Side-chain replacements in a nanobody designed against peptidase M15

Target, peptidase M15 from Actinomycetes (possibly a single domain of the protein): MAGDQFLNATLEVKRKFIRRKAGEMGLTVTSEYRNDPNSFHGKNRAIDVAGAPAAMARFFRAFEPLAREKKGVRELFYDPVGAWDNFQRIPPVGGHSDHVHIAFDPPPTSS

Starting nanobody, numbered sequentially along the chain, as is the target: QVQLQESGGGLVQPGGSLRLSCAASGTPLSTEFLGWYRQAPGKERELVASIYRGTKTYYAESVEGRFTISRDNVKNTLYLQMNSLKPEDTAMYYCRDGARGSWGQGTQVTVSS

Co-folded model of the target and the binder:
């Protein structure tokens, strides 16, 4: 899915795409919704995936352009490889050595 | 304009203590990610401590057992209690809130005799 297609996709389409990419890489979805108010998981805008370290690294790198280029990935965390938060590369956030966290935005609205 | 404001740094002797504060304005502190980072001269900024998903805390190995991260939702403030300070803890300390997308100005901690 091209960057603009992901950016403009609904949250449901984004979740389906992320789940499909995880499955293609042999990763298991370990979390989507949590009862955590004011969190992306609590807003059903985040997915955690886990599996072999090489597969998690590939998943991170596959989504990295969408975080870097402001194409709908708000957070992308995997301590061994890196972290993206609000479209900025930041130091690793901790607690993400055994999974990859991805958070995503709803499509932009016209005003 | 300033959404996160760090304070509480200063000059202390080895073995001393400091409590850093990160006051947030506008919206509540994020329940997804809150963190303290530090940057020593000539080094890259590094994670010191974080709160993930509201209650899960993580610490850099170099500060484990000496530093404690906490939050006060009434004051909308993130804290870092730093005990048993060492010269190698000398750095500019920054907070980050995953919901805000920016760094504060930082607060200087200097541990020296």
């Amino acid at each position: 899915m091209a960057g603009d297609q992901f950016l403009n996709a609904t949250l449901e389409v984004k979740r389906k795409f992320i789940r499909r990419k995880a499955g293609e890489m042999g990763l298991t979805v370990t979390s989507e919704y949590r009862n955590d108010p004011n969190s992306f998981h609590g807003k059903n805008r985040a997915i955690d995936v886990a599996g072999a370290p090489a597969a998690m690294a590939r998943f991170f790198r596959a989504f990295e352009p969408l975080a870097r280029e402001k194409k709908g990935v708000r957070e992308l965390f995997y301590d061994p490889v890196g972290a993206w938060d609000n479209f900025q590369r930041i130091p690793p956030v901790g607690g993400h050595s055994d999974h990859v966290h991805i958070a995503f935005d709803p499509p932009p609205t016209s005003s | 304009q300033v959404q996160l404001q760090e304070s509480g740094g200063g000059l202390v002797q080895p073995g001393g203590s400091l409590r850093l504060s990160c006051a947030a304005s506008g919206t509540p502190l994020s329940t997804e990610f809150l963190g303290w980072y530090r940057q020593a001269p000539g080094k890259e900024r590094e994670l010191v401590a974080s709160i993930y998903r509201g209650t899960k805390t993580y610490y850099a190995e170099s500060v484990e057992g000496r530093f404690t991260i906490s939050r006060d939702n009434v004051k909308n403030t993130l804290y870092l209690q730093m005990n048993s300070l060492k010269p190698e803890d000398t750095a500019m300390y920054y907070c980050r809130d995953g919901a805000r997308g920016s760094w504060g100005q930082g607060t200087q901690v200097t541990v020296s005799s």

All structures and binding outcomes described here were computed, and none was measured in an experiment.

Mutant 1. G101S, in CDR3 of the nanobody, had a negative predicted effect relative to the starting design. The glycine had made only marginal contact with target D85, N86 and Q88, and the serine mutant could not be placed on the target with confidence. Glycine tolerates backbone angles and tight spaces that other residues do not, so the loop may have needed it for its shape, although the contacts did not establish a cause. The starting design remained the current lead.

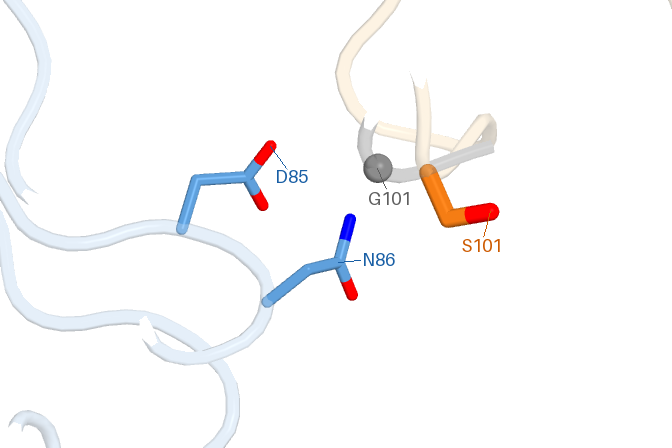
G101S beside target D85 and N86, with the old side chain in gray, the new one in orange and target residues in blue, as in all the close-ups. Here and below, any dashes link polar atoms that lie close in one sampled model; a bond that most other predictions lack is treated as absent in the text.

Mutant 2. With R53K + Y58F, both in CDR2, predicted affinity fell. R53 had formed a salt bridge with target D48 while lying against target R34 despite their like charges, and Y58 had rested on target G94 and G95. Lysine keeps the charge but lacks arginine's flat guanidinium group, which can stack on another arginine, and phenylalanine keeps the ring but lacks the hydroxyl. The mutant had no reliable pose, and the loss could not be assigned to either replacement. Neither was kept.

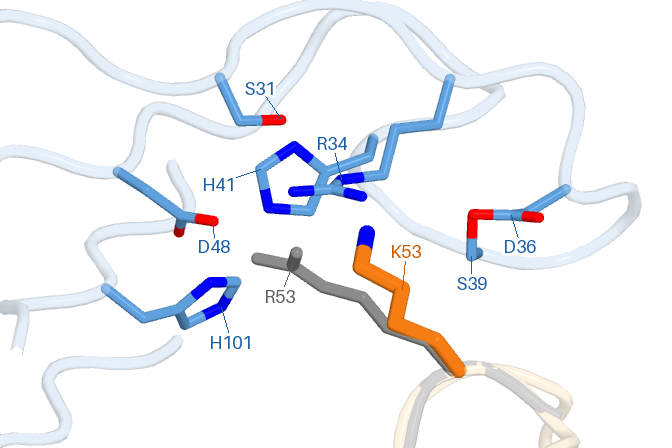
R53K, superimposed on the earlier design's pose, among target residues including R34, D36 and D48.

Mutant 3. The predicted effect of G98P, in CDR3, was negative. G98 had only grazed target E75, D85 and N86, and no dependable binding position emerged for the proline mutant. Proline restricts the backbone and removes its amide hydrogen, which may have disturbed the way CDR3 met this polar patch. The glycine was retained.

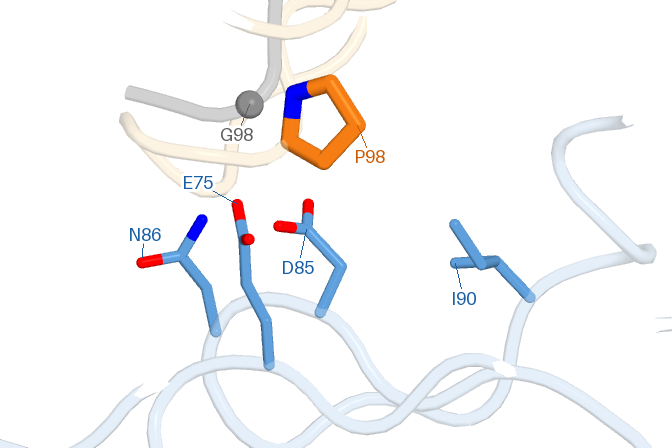
G98P, overlaid on the earlier design's pose, near target E75, D85, N86 and I90.

Mutant 4. E32D, in CDR1, raised predicted affinity. The glutamate had simply packed against target H101. The aspartate gave up that contact but formed a salt bridge with target R34, packed against S39 and F40, and hydrogen-bonded to the F40 backbone. Shortening the side chain by one methylene apparently put the carboxylate where it could find polar partners, and this seemed to outweigh its unfavorable proximity to the negative charge of target E75. This mutant became the current lead.

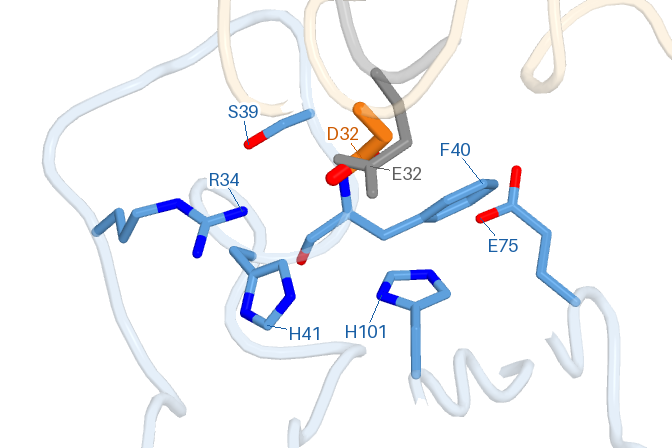
E32D with target R34, S39, F40, H41, E75 and H101.

Mutant 5. Predicted affinity fell with Y58W, in CDR2. In the current lead, the tyrosine lay against target G94, where the absence of a side chain lets a ring approach the backbone closely. The tryptophan mutant yielded no trustworthy model of the complex. The larger indole may have fitted this spot less well, but no specific clash could be identified. Y58 stayed.

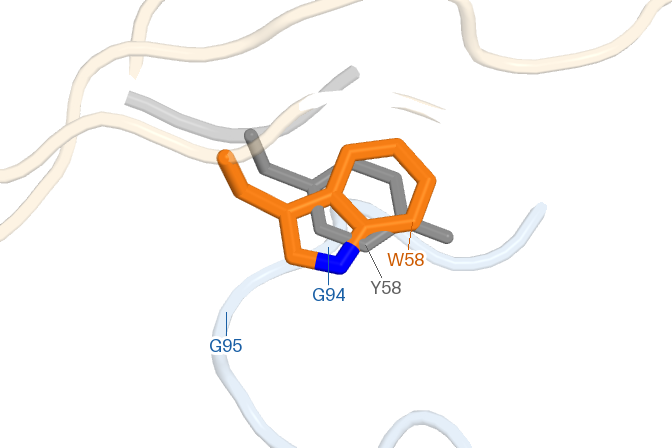
Y58W next to target G94 and G95.

Mutant 6. Y58W + A99G, spanning CDR2 and CDR3, had a negative predicted effect. This time the tryptophan was modelled against target G94, as the tyrosine had been. A99 had brushed target F40, E75 and N86, whereas the glycine brushed only E75. These small differences did not explain the decline. Because Y58W had already been unfavorable alone, the result said little about A99G, and the pair was discarded.

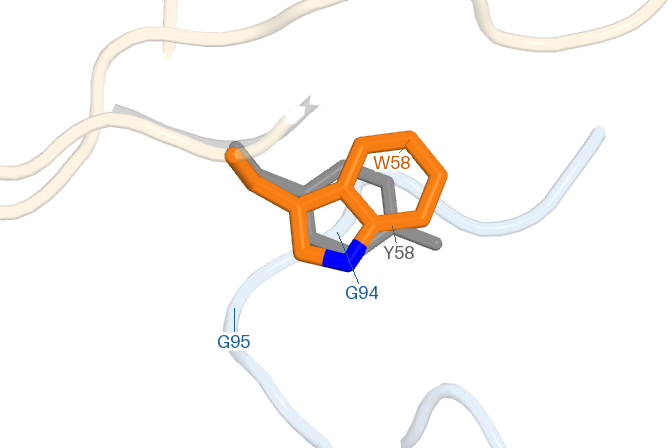
The Y58W replacement of the double mutant, with target G94 and G95.

Mutant 7. With S30Q + A99G, in CDR1 and CDR3, predicted affinity rose sharply. S30 had scarcely reached target N38, but the longer glutamine packed against target F40 and hydrogen-bonded to E75. At position 99, the faint contacts of alanine gave way to hydrogen bonds from the glycine backbone to target E75 and D85. Binder D32 also gained packing against target H101. A plausible reading is that glutamine supplied reach, while removal of the alanine methyl let the CDR3 backbone settle against the acidic residues. The glycine had not made these bonds in mutant 6, however, and neither replacement was tested alone, so the gain belonged to the pair. Both were carried forward in the current lead.

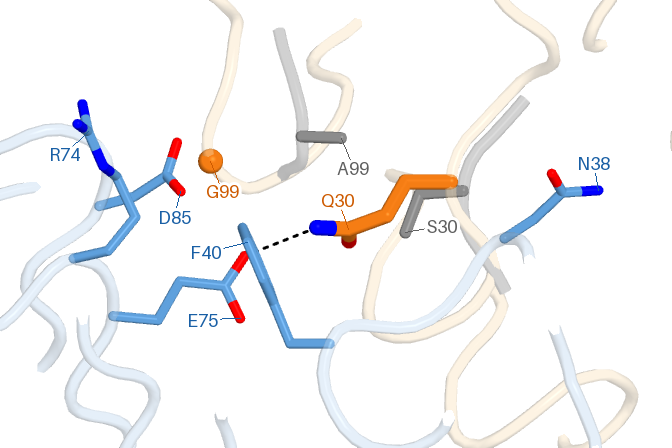
S30Q and A99G with target N38, F40, R74, E75 and D85.

Mutant 8. L29Q, in CDR1, had a strongly negative predicted effect. The leucine had been at most lightly in touch with target N38, so its interface contacts could not account for the loss, which left the mutant without a confident placement. A hydrophobic residue at this position often anchors CDR1 to the body of a nanobody. A polar one may have loosened the loop that presented binder residues 30 to 32. The replacement was dropped.

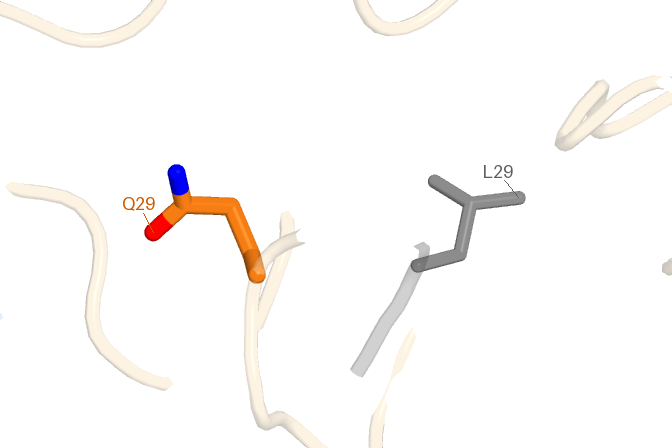
L29Q, superimposed on the earlier design's pose, with no target residue near enough to be drawn.

Mutant 9. Restoring the original CDR1 glutamate with D32E lowered predicted affinity. Like the aspartate, the glutamate formed a salt bridge with target R34 and packed against H101. It lost the hydrogen bonds to target S39 and the F40 backbone, along with the packing against those residues, and no longer sitting close to E75 did not make up for this. Together with mutant 4, the result suggested that charge alone was insufficient and that the shorter acid fitted the S39–F40 segment better. D32 was retained.

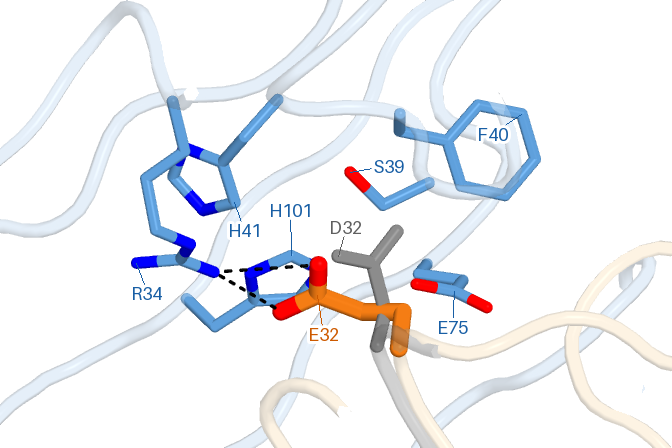
D32E among target R34, S39, F40, H41, E75 and H101.

Mutant 10. The predicted effect of R100Y, in CDR3, was positive. The arginine had done little more than skim target N86. The tyrosine packed against target F40 and R74 and hydrogen-bonded to target R45, while its backbone formed a hydrogen bond with N86. An aromatic ring with a polar tip is well suited to a site made of a phenylalanine and arginines, where another positive charge would probably be unwelcome. The mutant took over as the current lead.

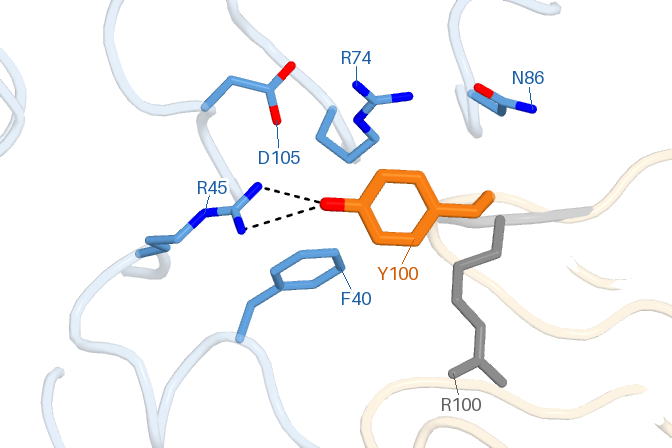
R100Y with target F40, R45, R74, N86 and D105.

Mutant 11. T31S + R96M, in CDR1 and CDR3, caused a large fall in predicted affinity. Binder T31 had packed against and hydrogen-bonded to target D36 and N38. R96 had formed a salt bridge with target D85, hydrogen-bonded to the D85 backbone and to Q88, and packed against I90. Serine lacks the threonine methyl, and methionine offers length without charge or hydrogen-bond donors. Losing the arginine's interactions was a plausible cause, but the mutant had no reliable pose and the two effects could not be separated. Neither replacement was adopted.

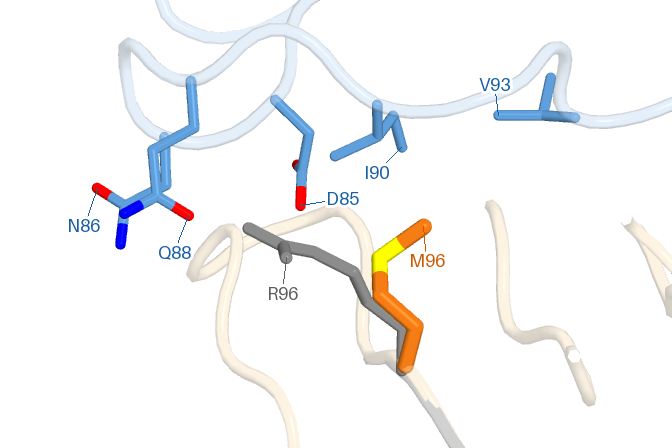
R96M, overlaid on the earlier design's pose, near target D85, N86, Q88, I90 and V93.

Mutant 12. R96Q alone had a strongly negative predicted effect. Glutamine can donate hydrogen bonds, but it is shorter than arginine and cannot form the salt bridge with target D85. The prediction did not settle on a binding position for this mutant. With no accompanying replacement, the result showed that the modelled complex depended heavily on R96, probably for both its charge and its reach toward target D85 and Q88. The arginine was kept.

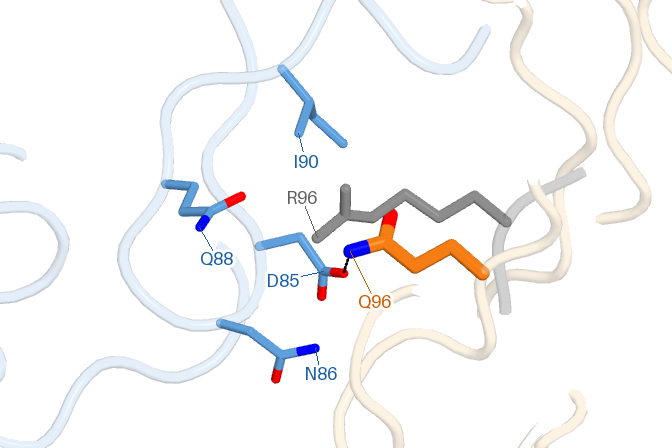
R96Q beside target D85, N86, Q88 and I90.

Mutant 13. Predicted affinity fell steeply with Y58V + Y100R, in CDR2 and CDR3. Valine still packed against target G94. The restored arginine at position 100 lost the tyrosine's contacts with target F40, R45 and R74 and only grazed N86, and binder R53 no longer packed against target R34. This reversal agreed with mutant 10. The smaller side chain at position 58 may have added to the loss, though its share was not isolated. Both tyrosines remained in the current lead.

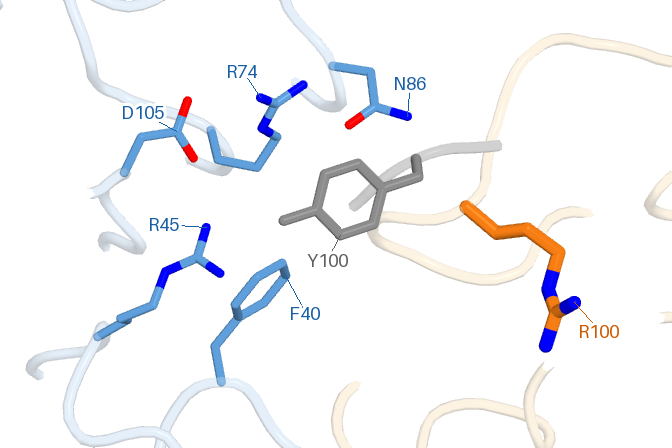
Y100R with target F40, R45, R74, N86 and D105.

Mutant 14. For D32E + G99A, which returned a CDR1 and a CDR3 position to their starting residues, the predicted effect was strongly negative. The glutamate kept the salt bridge with target R34 and hydrogen-bonded to H101, but it left S39 and F40 and came near the like charge of D48. The glycine backbone had hydrogen-bonded to target R74, E75 and D85, whereas alanine held no stable contact. Binder Q30 and Y100 also lost their packing against target F40, and R96 lost its hydrogen bond to the D85 backbone. The fall was larger than for D32E alone in an earlier lead, consistent with glycine allowing CDR3 to lie close to the target, though G99A was not tested separately. The pair was rejected.

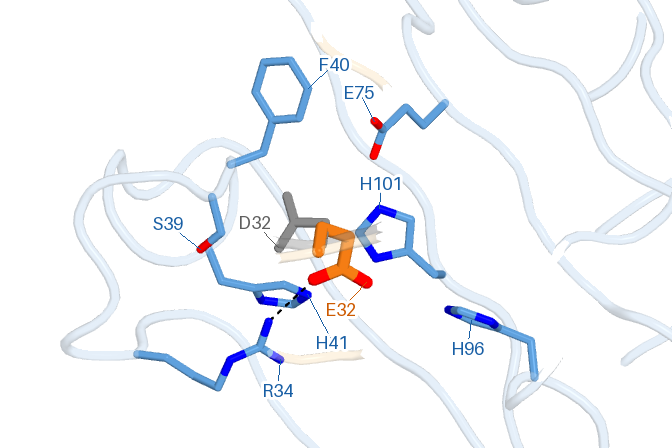
D32E in the double mutant, with target residues including R34, S39, F40 and H101.

Mutant 15. S50F + R96H, in CDR2 and CDR3, lowered predicted affinity greatly. S50 had hydrogen-bonded to the backbone of target V93, which the much bulkier phenylalanine side chain cannot do. Histidine is shorter than arginine and mostly neutral at physiological pH, making it an unlikely substitute opposite target D85 and Q88. No credible pose was obtained, and either replacement could have been responsible. The current lead was unchanged.

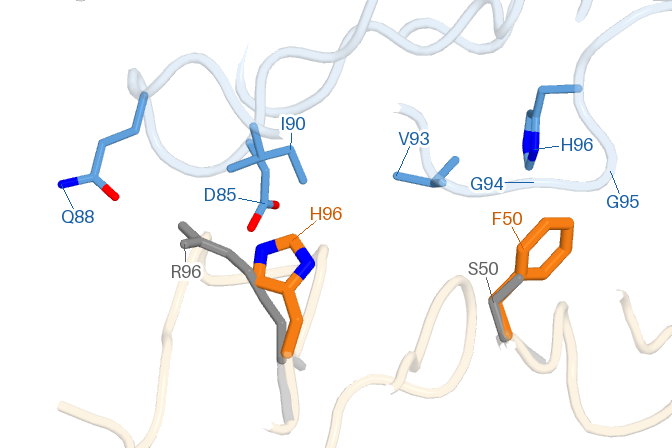
S50F and R96H, superimposed on the earlier design's pose, near target residues including D85, Q88, I90 and V93.

Mutant 16. A large negative predicted effect followed from S50G + Y58L, both in CDR2. Glycine removed the hydroxyl that had bonded to the target V93 backbone and made no lasting contact of its own. Leucine still packed against target G94, while over in CDR1, D32 lost its hydrogen bond to target S39. The missing hydrogen bonds may have contributed, but the two replacements could not be weighed separately here. Neither was carried forward.

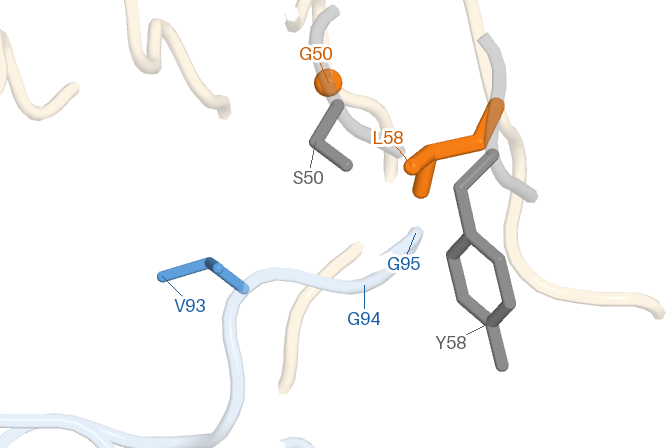
S50G and Y58L with target V93, G94 and G95.

Mutant 17. With Y58L alone, predicted affinity again fell sharply. The tyrosine had rested on target G94, and the leucine mutant could not be positioned with confidence. This replacement could therefore have accounted for the loss in mutant 16, leaving the importance of S50 uncertain. Tryptophan, valine and leucine had each reached G94 in some unfavorable mutant, so merely touching it did not seem sufficient. The particular size and shape of tyrosine may have mattered, although the contacts did not show how. Y58 was kept.

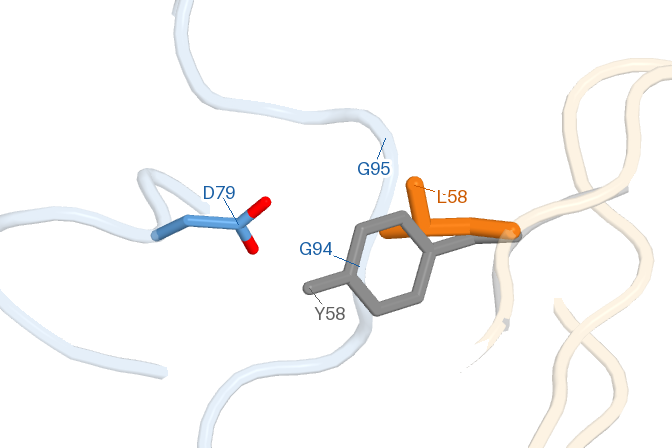
Y58L, overlaid on the earlier design's pose, near target D79, G94 and G95.

Mutant 18. R96F, in CDR3, had a strongly negative predicted effect. A phenyl ring might in principle pack against target I90 as the arginine had, but it offers no polar group to D85 or Q88. As with methionine, glutamine and histidine at this position, no dependable pose emerged. None of these residues combines length with a stable positive charge, the likely requirement here. R96 remained.

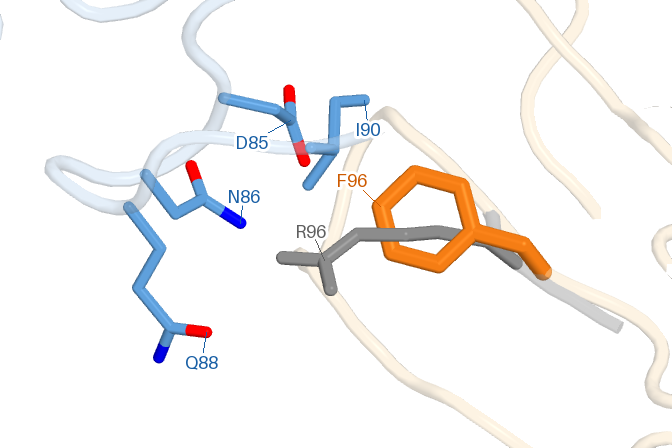
R96F beside target D85, N86, Q88 and I90.

Mutant 19. Predicted affinity dropped heavily with T31V + R53K, in CDR1 and CDR2. Valine, similar to threonine in shape but without a hydroxyl, kept the backbone-to-backbone hydrogen bond with target N38 and packed against N38 and S39. It lost contact with D36 and the threonine's other hydrogen bonding to the N38 backbone. Lysine still lay against target R34 but formed no salt bridge with D48. Binder Q30 also lost its contacts with target F40 and E75, and D32 its hydrogen bond to S39. Each replacement thus removed polar contacts, and the loss could not be apportioned between them. Both were discarded.

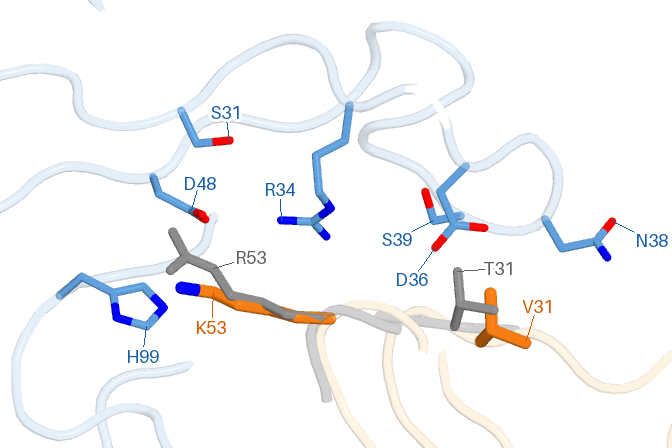
T31V and R53K with target residues including R34, D36, N38, S39 and D48.

The best design overall was mutant 10, which carried S30Q + E32D + A99G + R100Y. Its predicted affinity was far above that of the starting design, and its interface was modelled with confidence.

Final nanobody: QVQLQESGGGLVQPGGSLRLSCAASGTPLQTDFLGWYRQAPGKERELVASIYRGTKTYYAESVEGRFTISRDNVKNTLYLQMNSLKPEDTAMYYCRDGGYGSWGQGTQVTVSS

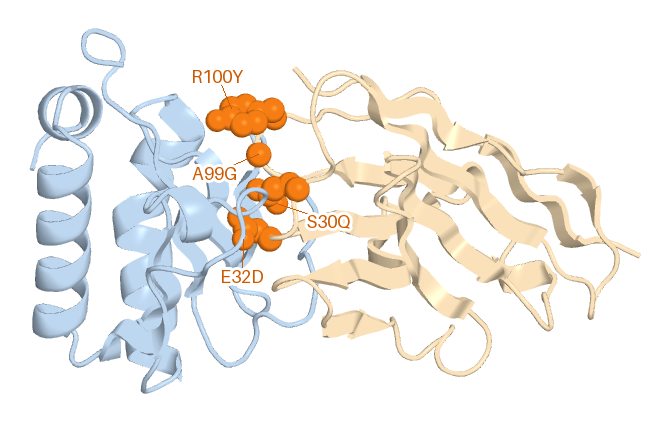
The whole final complex, with the target in pale blue, the nanobody in pale orange and the side chains that differ from the start as orange spheres.

Against this target, the predictions favored a polar CDR1 closely fitted to the surface around target R34 to F40. Binder position 32 was best served by a short acid, aspartate, able to pair with target R34 while hydrogen-bonding to S39 and the F40 backbone. Glutamine at 30 reached target F40 and E75, and threonine at 31 bonded to D36 and N38, although neither position was varied alone. In CDR3, the predictions favored arginine at 96 opposite target D85 and Q88, and tyrosine at 100 against target F40, R45 and R74. They also favored glycine at 99, whose backbone bonded to target R74, E75 and D85, with the caveat that it was always changed alongside another residue.

In CDR2, tyrosine was preferred at 58, over target G94. The small hydroxyl of S50 at the target V93 backbone and the salt bridge from R53 to target D48 appeared worth preserving, on evidence from double mutants only. Binder F33, Y37, L47, Y52 and W103 supplied further packing, mostly along the target loop from I90 to H96, but were never varied. The predictions argued against removing the arginine at 96, lengthening the acid at 32, or putting tryptophan or an aliphatic residue at 58. They also disfavored glutamine at 29, proline at 98 and serine at 101, where the original leucine and glycines had little direct contact with the target but may have maintained the shape of the binding loops.